The target was a bacterial ChrR-like cupin domain-containing protein.

Target sequence: MTEEMNLEGVISINWQDVEAEEAAPGITQRVLWQGDNDKRVVVFEFKPGSVYPGLDVHEPGPEQVFVISGVFNDGRNDYKAGNFIHHPVGTSHIPQSKTGCVLLVIFPEG

Starting antibody Fv, numbered sequentially along each chain: VH: QVQLQQSGPRLVRPSQTLSLTCAISGDSVSKKNLFWNWIRQSPSRGLEWLGYTGYRFRWRNDYAVSVKSRITVNPDTSRNQFTLQLNSVTPEDTALYYCARGNIYIPLDYWGQGTLVTVSS VL: QSALTQPASVSGSPGQSITISCTGTSSDVINIGFVSWYQQHPDKAPKVLLYYVDKRPSGVSSRFSGSKSGNTASLTISGLQAEDQADYHCSSYIRRGHVVFGGGTKLTVL

Predicted structure:
């Protein structure tokens, strides 16, 4: 018996080919993938000086961030390109960027 | 031109449910990234935000802590309106109630005309 | 207690400039950079004057201007007129879409 490769349902997309939608002043989003129960993978782009309006509370699930480029600030700490950040459910921050940044954000549980 | 038209009873008895409706013209309740709010105002408490419903990837709600256990705000896409239900009212819920739209820039850019609701036996 | 503090009343004479303050009690709760201002005449719904501290919607007079310093946003009304006699409310966000108001300021034109 031989097993064959199964690629059914695999999608591939370059985030730069996805049309941006404004999520807040100076902050755009690009949804790369959306699954059941509001699970999703999103690219966020912050213009220099952008600040998220109010607290971003990680509910109903955790939020994971990878900094693709620039510097992400959570209201207290800076994270450079290459940083990975796991935000447990119920944590909160005020996402912002003085210089601008591009983030890959994963909502693995919605 | 966005306009918000409120309707609902002006007198509610204690322990009953206060129900108000806000009809929308010139916009859609299901338009992405909008916030459909209820606010109330009284001489003793000033302006008090109560909660919203809005569509962003899914229907979302948030409510003020002071009323969270008793409030529901729902969209009605077929009638292009949204509603407030406030359960178990007391005389402290007597107020002038407003509906209002918000967007990603302006929290409350269009307001309804206001409905004075008295809670009294 | 409101997370935003306004003076209860302010007064001025026609032609003068007046300033109404809106102070956040904690920067971890309120981002003063998202303050909006509303004017409310007796028996009328509030009307937005400013958002994001200093931005004016179309149709709002340039006599209304905004600024911030530290944890305080300010509304300034120049060339005070009798019709400016009203209540003025500031607001901001606890989190996206979750609005809080200051206690309001009654402006009397002498």
């Amino acid at each position: 018996m031989t097993e064959e490769m199964n690629l059914e349902g695999v999608i591939s997309i370059n985030w730069q080919d996805v049309e941006a939608e404004e999520a807040a002043p100076g902050i755009t989003q690009r949804v790369l993938w959306q699954g059941d129960n509001d699970k999703r993978v999103v690219v966020f782009e912050f213009k220099p000086g952008s600040v998220y309006p109010g607290l971003d509370v990680h509910e109903p699930g955790p939020e994971q961030v990878f900094v693709i480029s620039g510097v992400f600030n959570d209201g207290r700490n800076d994270y450079k390109a290459g940083n990975f950040i796991h935000h447990p459910v119920g944590t909160s921050h005020i996402p912002q960027s003085k210089t601008g940044c591009v983030l890959l954000v994963i909502f693995p549980e919605g | 031109q966005v306009q918000l038209q409120q309707s609902g009873p002006r007198l509610v008895r204690p322990s009953q449910t206060l129900s108000l409706t806000c009809a929308i013209s010139g916009d859609s309740v299901s338009k992405k990234n909008l916030f459909w709010n209820w606010i109330r105002q009284s001489p003793s408490r000033g302006l008090e935000w109560l909660g919203y419903t809005g569509y962003r990837f899914r229907w979302r709600n948030d409510y003020a802590v002071s009323v969270k256990s008793r409030i529901t705000v729902n969209p009605d896409t077929s009638r292009n309106q949204f509603t407030l239900q406030l359960n178990s009212v007391t005389p402290e819920d007597t107020a002038l109630y407003y509906c209002a739209r918000g967007n990603i820039y302006i929290p409350l850019d269009y307001w309804g005309q206001g409905t004075l609701v008295t809670v009294s036996s | 207690q409101s997370a935003l503090t306004q003076p209860a009343s302010v007064s001025g004479s026609p032609g003068q400039s007046i300033t109404i303050s809106c102070t956040g009690t904690s920067s971890d709760v309120i981002n003063i950079g998202f303050v909006s201002w509303y004017q409310q005449h007796p028996d009328k719904a509030p009307k937005v004057l400013l958002y994001y501290v200093d931005k004016r919607p179309s149709g709002v007079s340039s006599r209304f201007s905004g600024s911030k310093s530290g944890n305080t946003a300010s509304l300034t009304i120049s060339g005070l007129q009798a019709e400016d006699q009203a209540d003025y409310h500031c607001s901001s966000y606890i989190r996206r879409g979750h609005v809080v108001f200051g206690g309001g300021t009654k402006l009397t034109v002498l």

All structures and outcomes below came from computed predictions, and no affinity was measured.

## Candidate 1

VL F34W and VL R96F were made together. VL F34 had rested against target V51, Y52 and P53, while VL R96 had touched target Y52 and hydrogen-bonded to the backbones of A23 and P53. The pair was predicted to improve binding greatly and became the working design.

VL W34 kept the same partners. VL F96 lost the bond to target A23, retained the backbone bond to P53, and lay against A24, Y52 and P53. Elsewhere, VH N33 switched its hydrogen bond from target E21 to the E22 backbone. A ring plausibly suited the nonpolar patch better than arginine, although neither edit was isolated here.

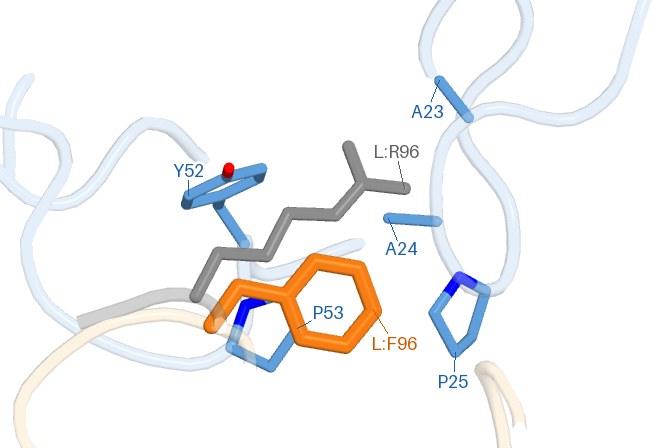
VL R96F is shown with the old side chain gray, the new one orange, and target A23, A24, P25, Y52 and P53 blue. Dashes in these pictures mark polar contacts in a single prediction; the discussion ignores those that don't recur across predictions.

## Candidate 2

VH F57Y added a hydroxyl to a ring lying against target Q29 and R40. Predicted binding was essentially unchanged, and the edit was dropped. The tyrosine kept only the contact with target R40, its hydroxyl apparently finding no partner.

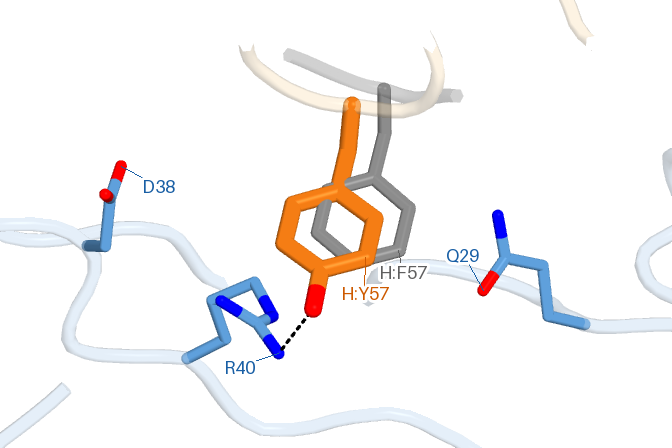
VH F57Y is shown with target Q29, D38 and R40.

## Candidate 3

VH F57Y, beside target Q29 and R40, was combined with VL F96R, which removed the ring touching target A24, Y52 and P53. This candidate was predicted to impair binding severely and was discarded. No reliable pose emerged. Because VH F57Y alone had been neutral, the return to arginine was the likely cause.

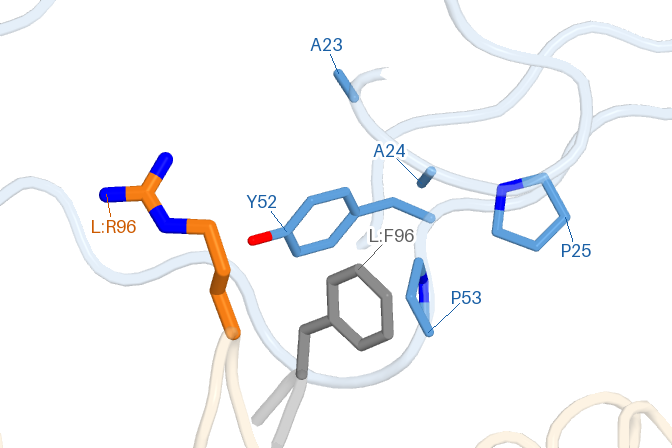
VL F96R appears beside target A23, A24, P25, Y52 and P53.

## Candidate 4

VL W34Y exchanged the ring that met target V51, Y52 and P53. With little change in predicted binding, the working design kept tryptophan. The tyrosine touched target P25, V51 and P53 and hydrogen-bonded to the V51 backbone, suggesting that this surface accepted different aromatic residues.

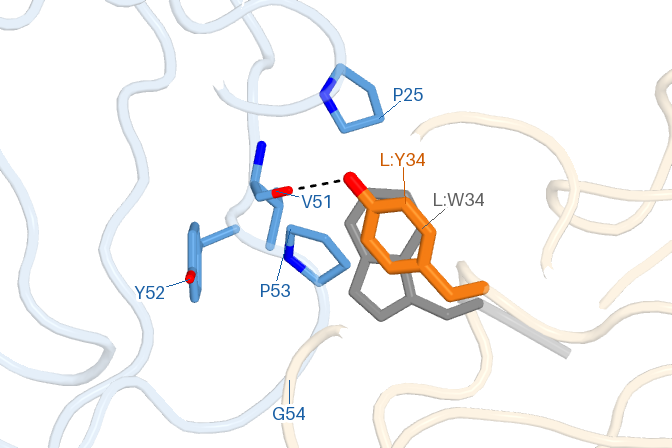
VL W34Y is drawn with target P25 and V51 through G54.

## Candidate 5

VL R95S and VL F96G stripped back neighbouring side chains, the first touching target L55 and V57, the second target A24, Y52 and P53. Binding was predicted to be greatly impaired, and neither edit was kept. The complex could not be modelled with confidence. Lost packing was a plausible cause, as was added loop flexibility from glycine, but the two edits could not be separated.

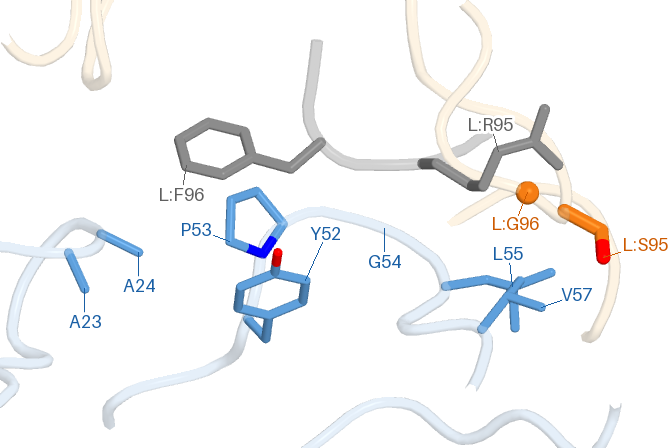
VL R95S and F96G are overlaid on the earlier pose, near target A24, Y52, P53, L55 and V57.

## Candidate 6

VL D28Q neutralised a residue that only grazed target L55 and R76. The edit left predicted binding about level and was not adopted. Glutamine made no consistent target contact, so the position seemed peripheral in this design.

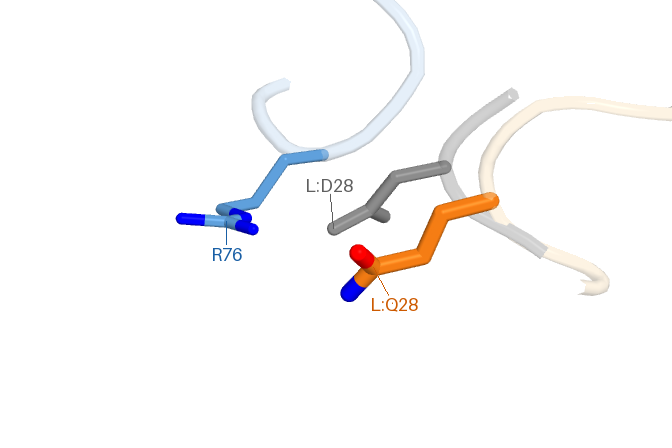
VL D28Q is shown with target R76.

## Candidate 7

VH R56L was paired with VL I94N. The arginine had hydrogen-bonded to the backbone of target A23, and the isoleucine had shared a backbone hydrogen bond with target L55. Together the edits were predicted to impair binding sharply, so the working design stood. The binder's placement was too uncertain to assign contacts. Leucine's side chain cannot form hydrogen bonds, and asparagine might have altered the VL loop, but either edit could have been responsible.

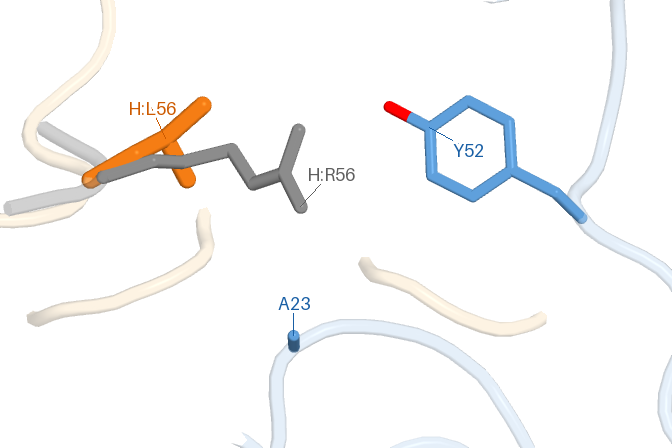
VH R56L is superimposed on the earlier pose beside target A23 and Y52.

## Candidate 8

VH Y105W enlarged a residue that hydrogen-bonded to target E22 and lay against E22 and P25. No appreciable change in binding was predicted, and tyrosine stayed. Tryptophan preserved the hydrogen bond and the packing with target P25, probably because it too combines a ring with a donor.

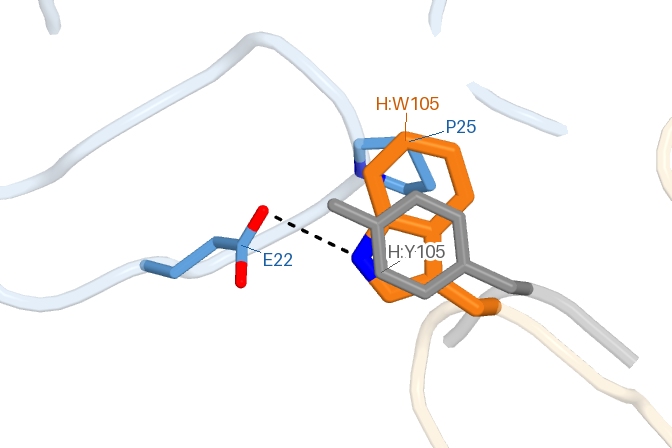
VH Y105W appears with target E22 and P25.

## Candidate 9

VH N33D replaced a hydrogen-bond partner of the target E22 backbone, while VL F96M replaced the ring against target A24, Y52 and P53. The combination was predicted to impair binding and was set aside.

VH D33 only brushed target E22, and VL M96 lost target A24 while keeping its other contacts. VL W34 gained target P25, and VL R95 lost target V57. An acid near target glutamates, poorer packing by methionine, or both could have explained the decline.

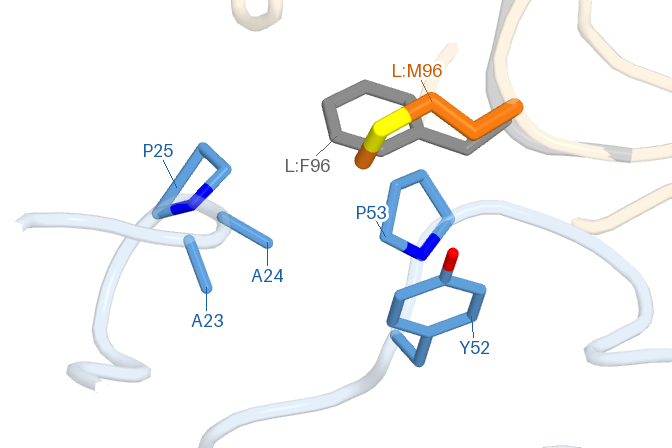
VL F96M is drawn beside target A23, A24, P25, Y52 and P53.

## Candidate 10

VH N33I changed the residue bonded to the target E22 backbone, and VL W34F restored the original ring against target V51, Y52 and P53. Predicted binding held steady, and neither edit was carried forward.

VH I33 lightly touched target E21, E22, A23 and Q29, VL F34 kept the same partners, and VH R60 gained a salt bridge to target D38. Unless opposing effects cancelled, neither the asparagine nor the tryptophan was essential.

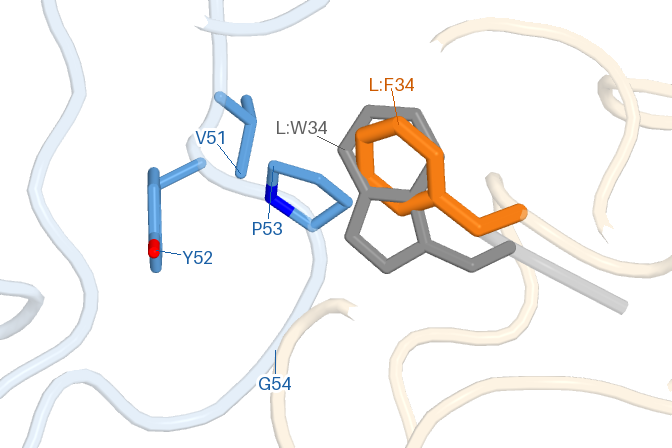
VL W34F is shown with target V51, Y52, P53 and G54.

## Candidate 11

VH N33Y altered the same partner of the target E22 backbone, this time alone. It was predicted to improve binding and entered the working design. The tyrosine hydrogen-bonded to target E21 and Q29 and packed against E21 and A23. Its longer reach and hydroxyl probably engaged a surface that the shorter residues could not fully use.

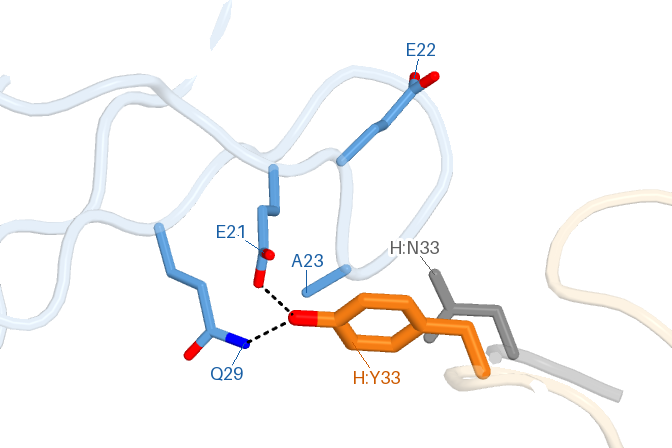
VH N33Y appears beside target E21, E22, A23 and Q29.

## Candidate 12

VH F57H replaced a ring that now contacted target Q29, V31 and R40. Predicted binding improved, and the edit was retained. Histidine both packed against and hydrogen-bonded to target D38 and R40. Its compact ring can donate and accept hydrogen bonds, which likely suited this charged pair better than phenylalanine or the longer tyrosine.

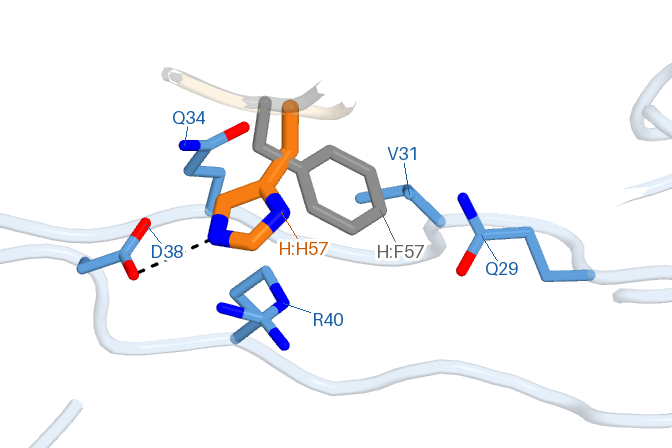
VH F57H is drawn with target Q29, V31, Q34, D38 and R40.

## Candidate 13

VH Y33D and VH Y105F changed two tyrosines. The first had hydrogen-bonded to target E21 and Q29, and the second had bonded to target E22 and touched P25. A large impairment of binding was predicted, and both edits were rejected.

VH D33 sat near the like charge of target E21, while VH F105 lay against target E22, A24 and P25 without a hydrogen bond. VL F96 lost target A24 but gained a backbone bond to L55. Repulsion and lost tyrosine bonds were plausible causes, in unknown proportions.

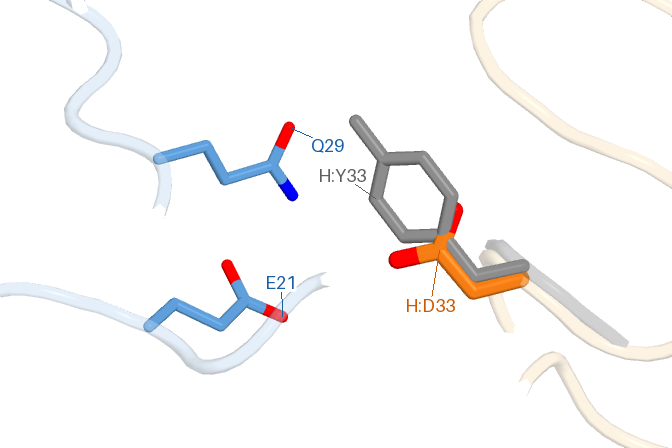
VH Y33D is shown near target E21 and Q29, with the old binder overlaid on the new pose.

## Candidate 14

VH Y105M put a flexible side chain in place of the ring that touched target P25 and bonded to E22. It was predicted to impair binding severely and was not kept. Modelling gave no dependable pose. Methionine lacks both the ring and the donor shared by tyrosine and tryptophan, and either loss might have mattered.

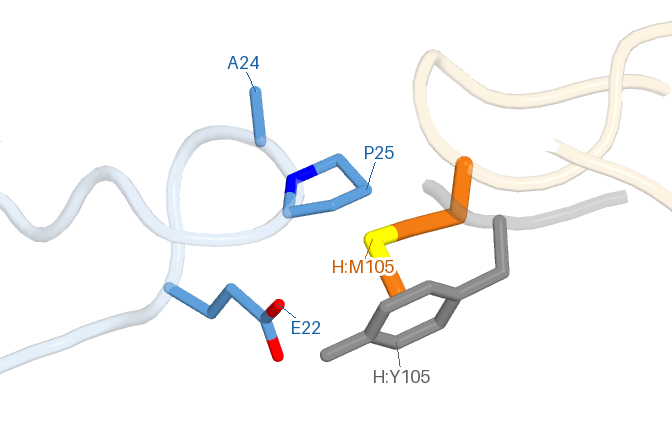
VH Y105M appears with target E22, A24 and P25.

## Candidate 15

VH I104V removed one carbon from a side chain nestled against target E22 and A24. Predicted binding was greatly impaired, so isoleucine remained. Valine only skimmed target E22 through P25, although VH Y105 gained packing against target E22. The shorter side chain apparently could not maintain a close fit.

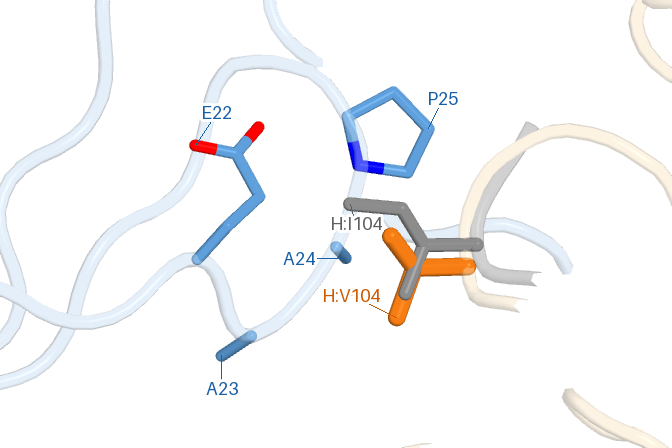
VH I104V is drawn beside target E22, A23, A24 and P25.

## The resulting design

Candidate 12 was the best overall. It carried VH N33Y, VH F57H, VL F34W and VL R96F, and was predicted to improve binding greatly over the start, with a confidently modelled interface.

Final sequence: VH: QVQLQQSGPRLVRPSQTLSLTCAISGDSVSKKYLFWNWIRQSPSRGLEWLGYTGYRHRWRNDYAVSVKSRITVNPDTSRNQFTLQLNSVTPEDTALYYCARGNIYIPLDYWGQGTLVTVSS VL: QSALTQPASVSGSPGQSITISCTGTSSDVINIGWVSWYQQHPDKAPKVLLYYVDKRPSGVSSRFSGSKSGNTASLTISGLQAEDQADYHCSSYIRFGHVVFGGGTKLTVL

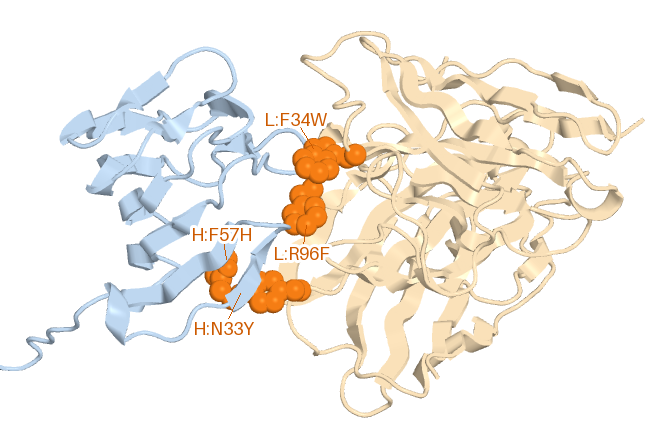
The final complex is shown with the target pale blue, the binder pale orange, and side chains differing from the start as orange spheres.

The predictions favored close nonpolar packing around target A24, Y52 and P53, supplied by phenylalanine at VL 96 and, beside target A24, isoleucine at VH 104. At charged patches they favored rings able to hydrogen-bond: tyrosine at VH 33 for target E21 and Q29, histidine at VH 57 for target D38 and R40, and tyrosine or tryptophan at VH 105 for target E22. VL 34 appeared to accept any of the aromatics tried, and VL 28 tolerated glutamine when tested, although its aspartate formed a salt bridge with target R76 in the final model.

The predictions disfavored arginine at VL 96, valine at VH 104 and methionine at VH 105. On the weaker evidence of paired edits, they also argued against aspartate at VH 33 and for preserving VH R56, VL I94 and VL R95.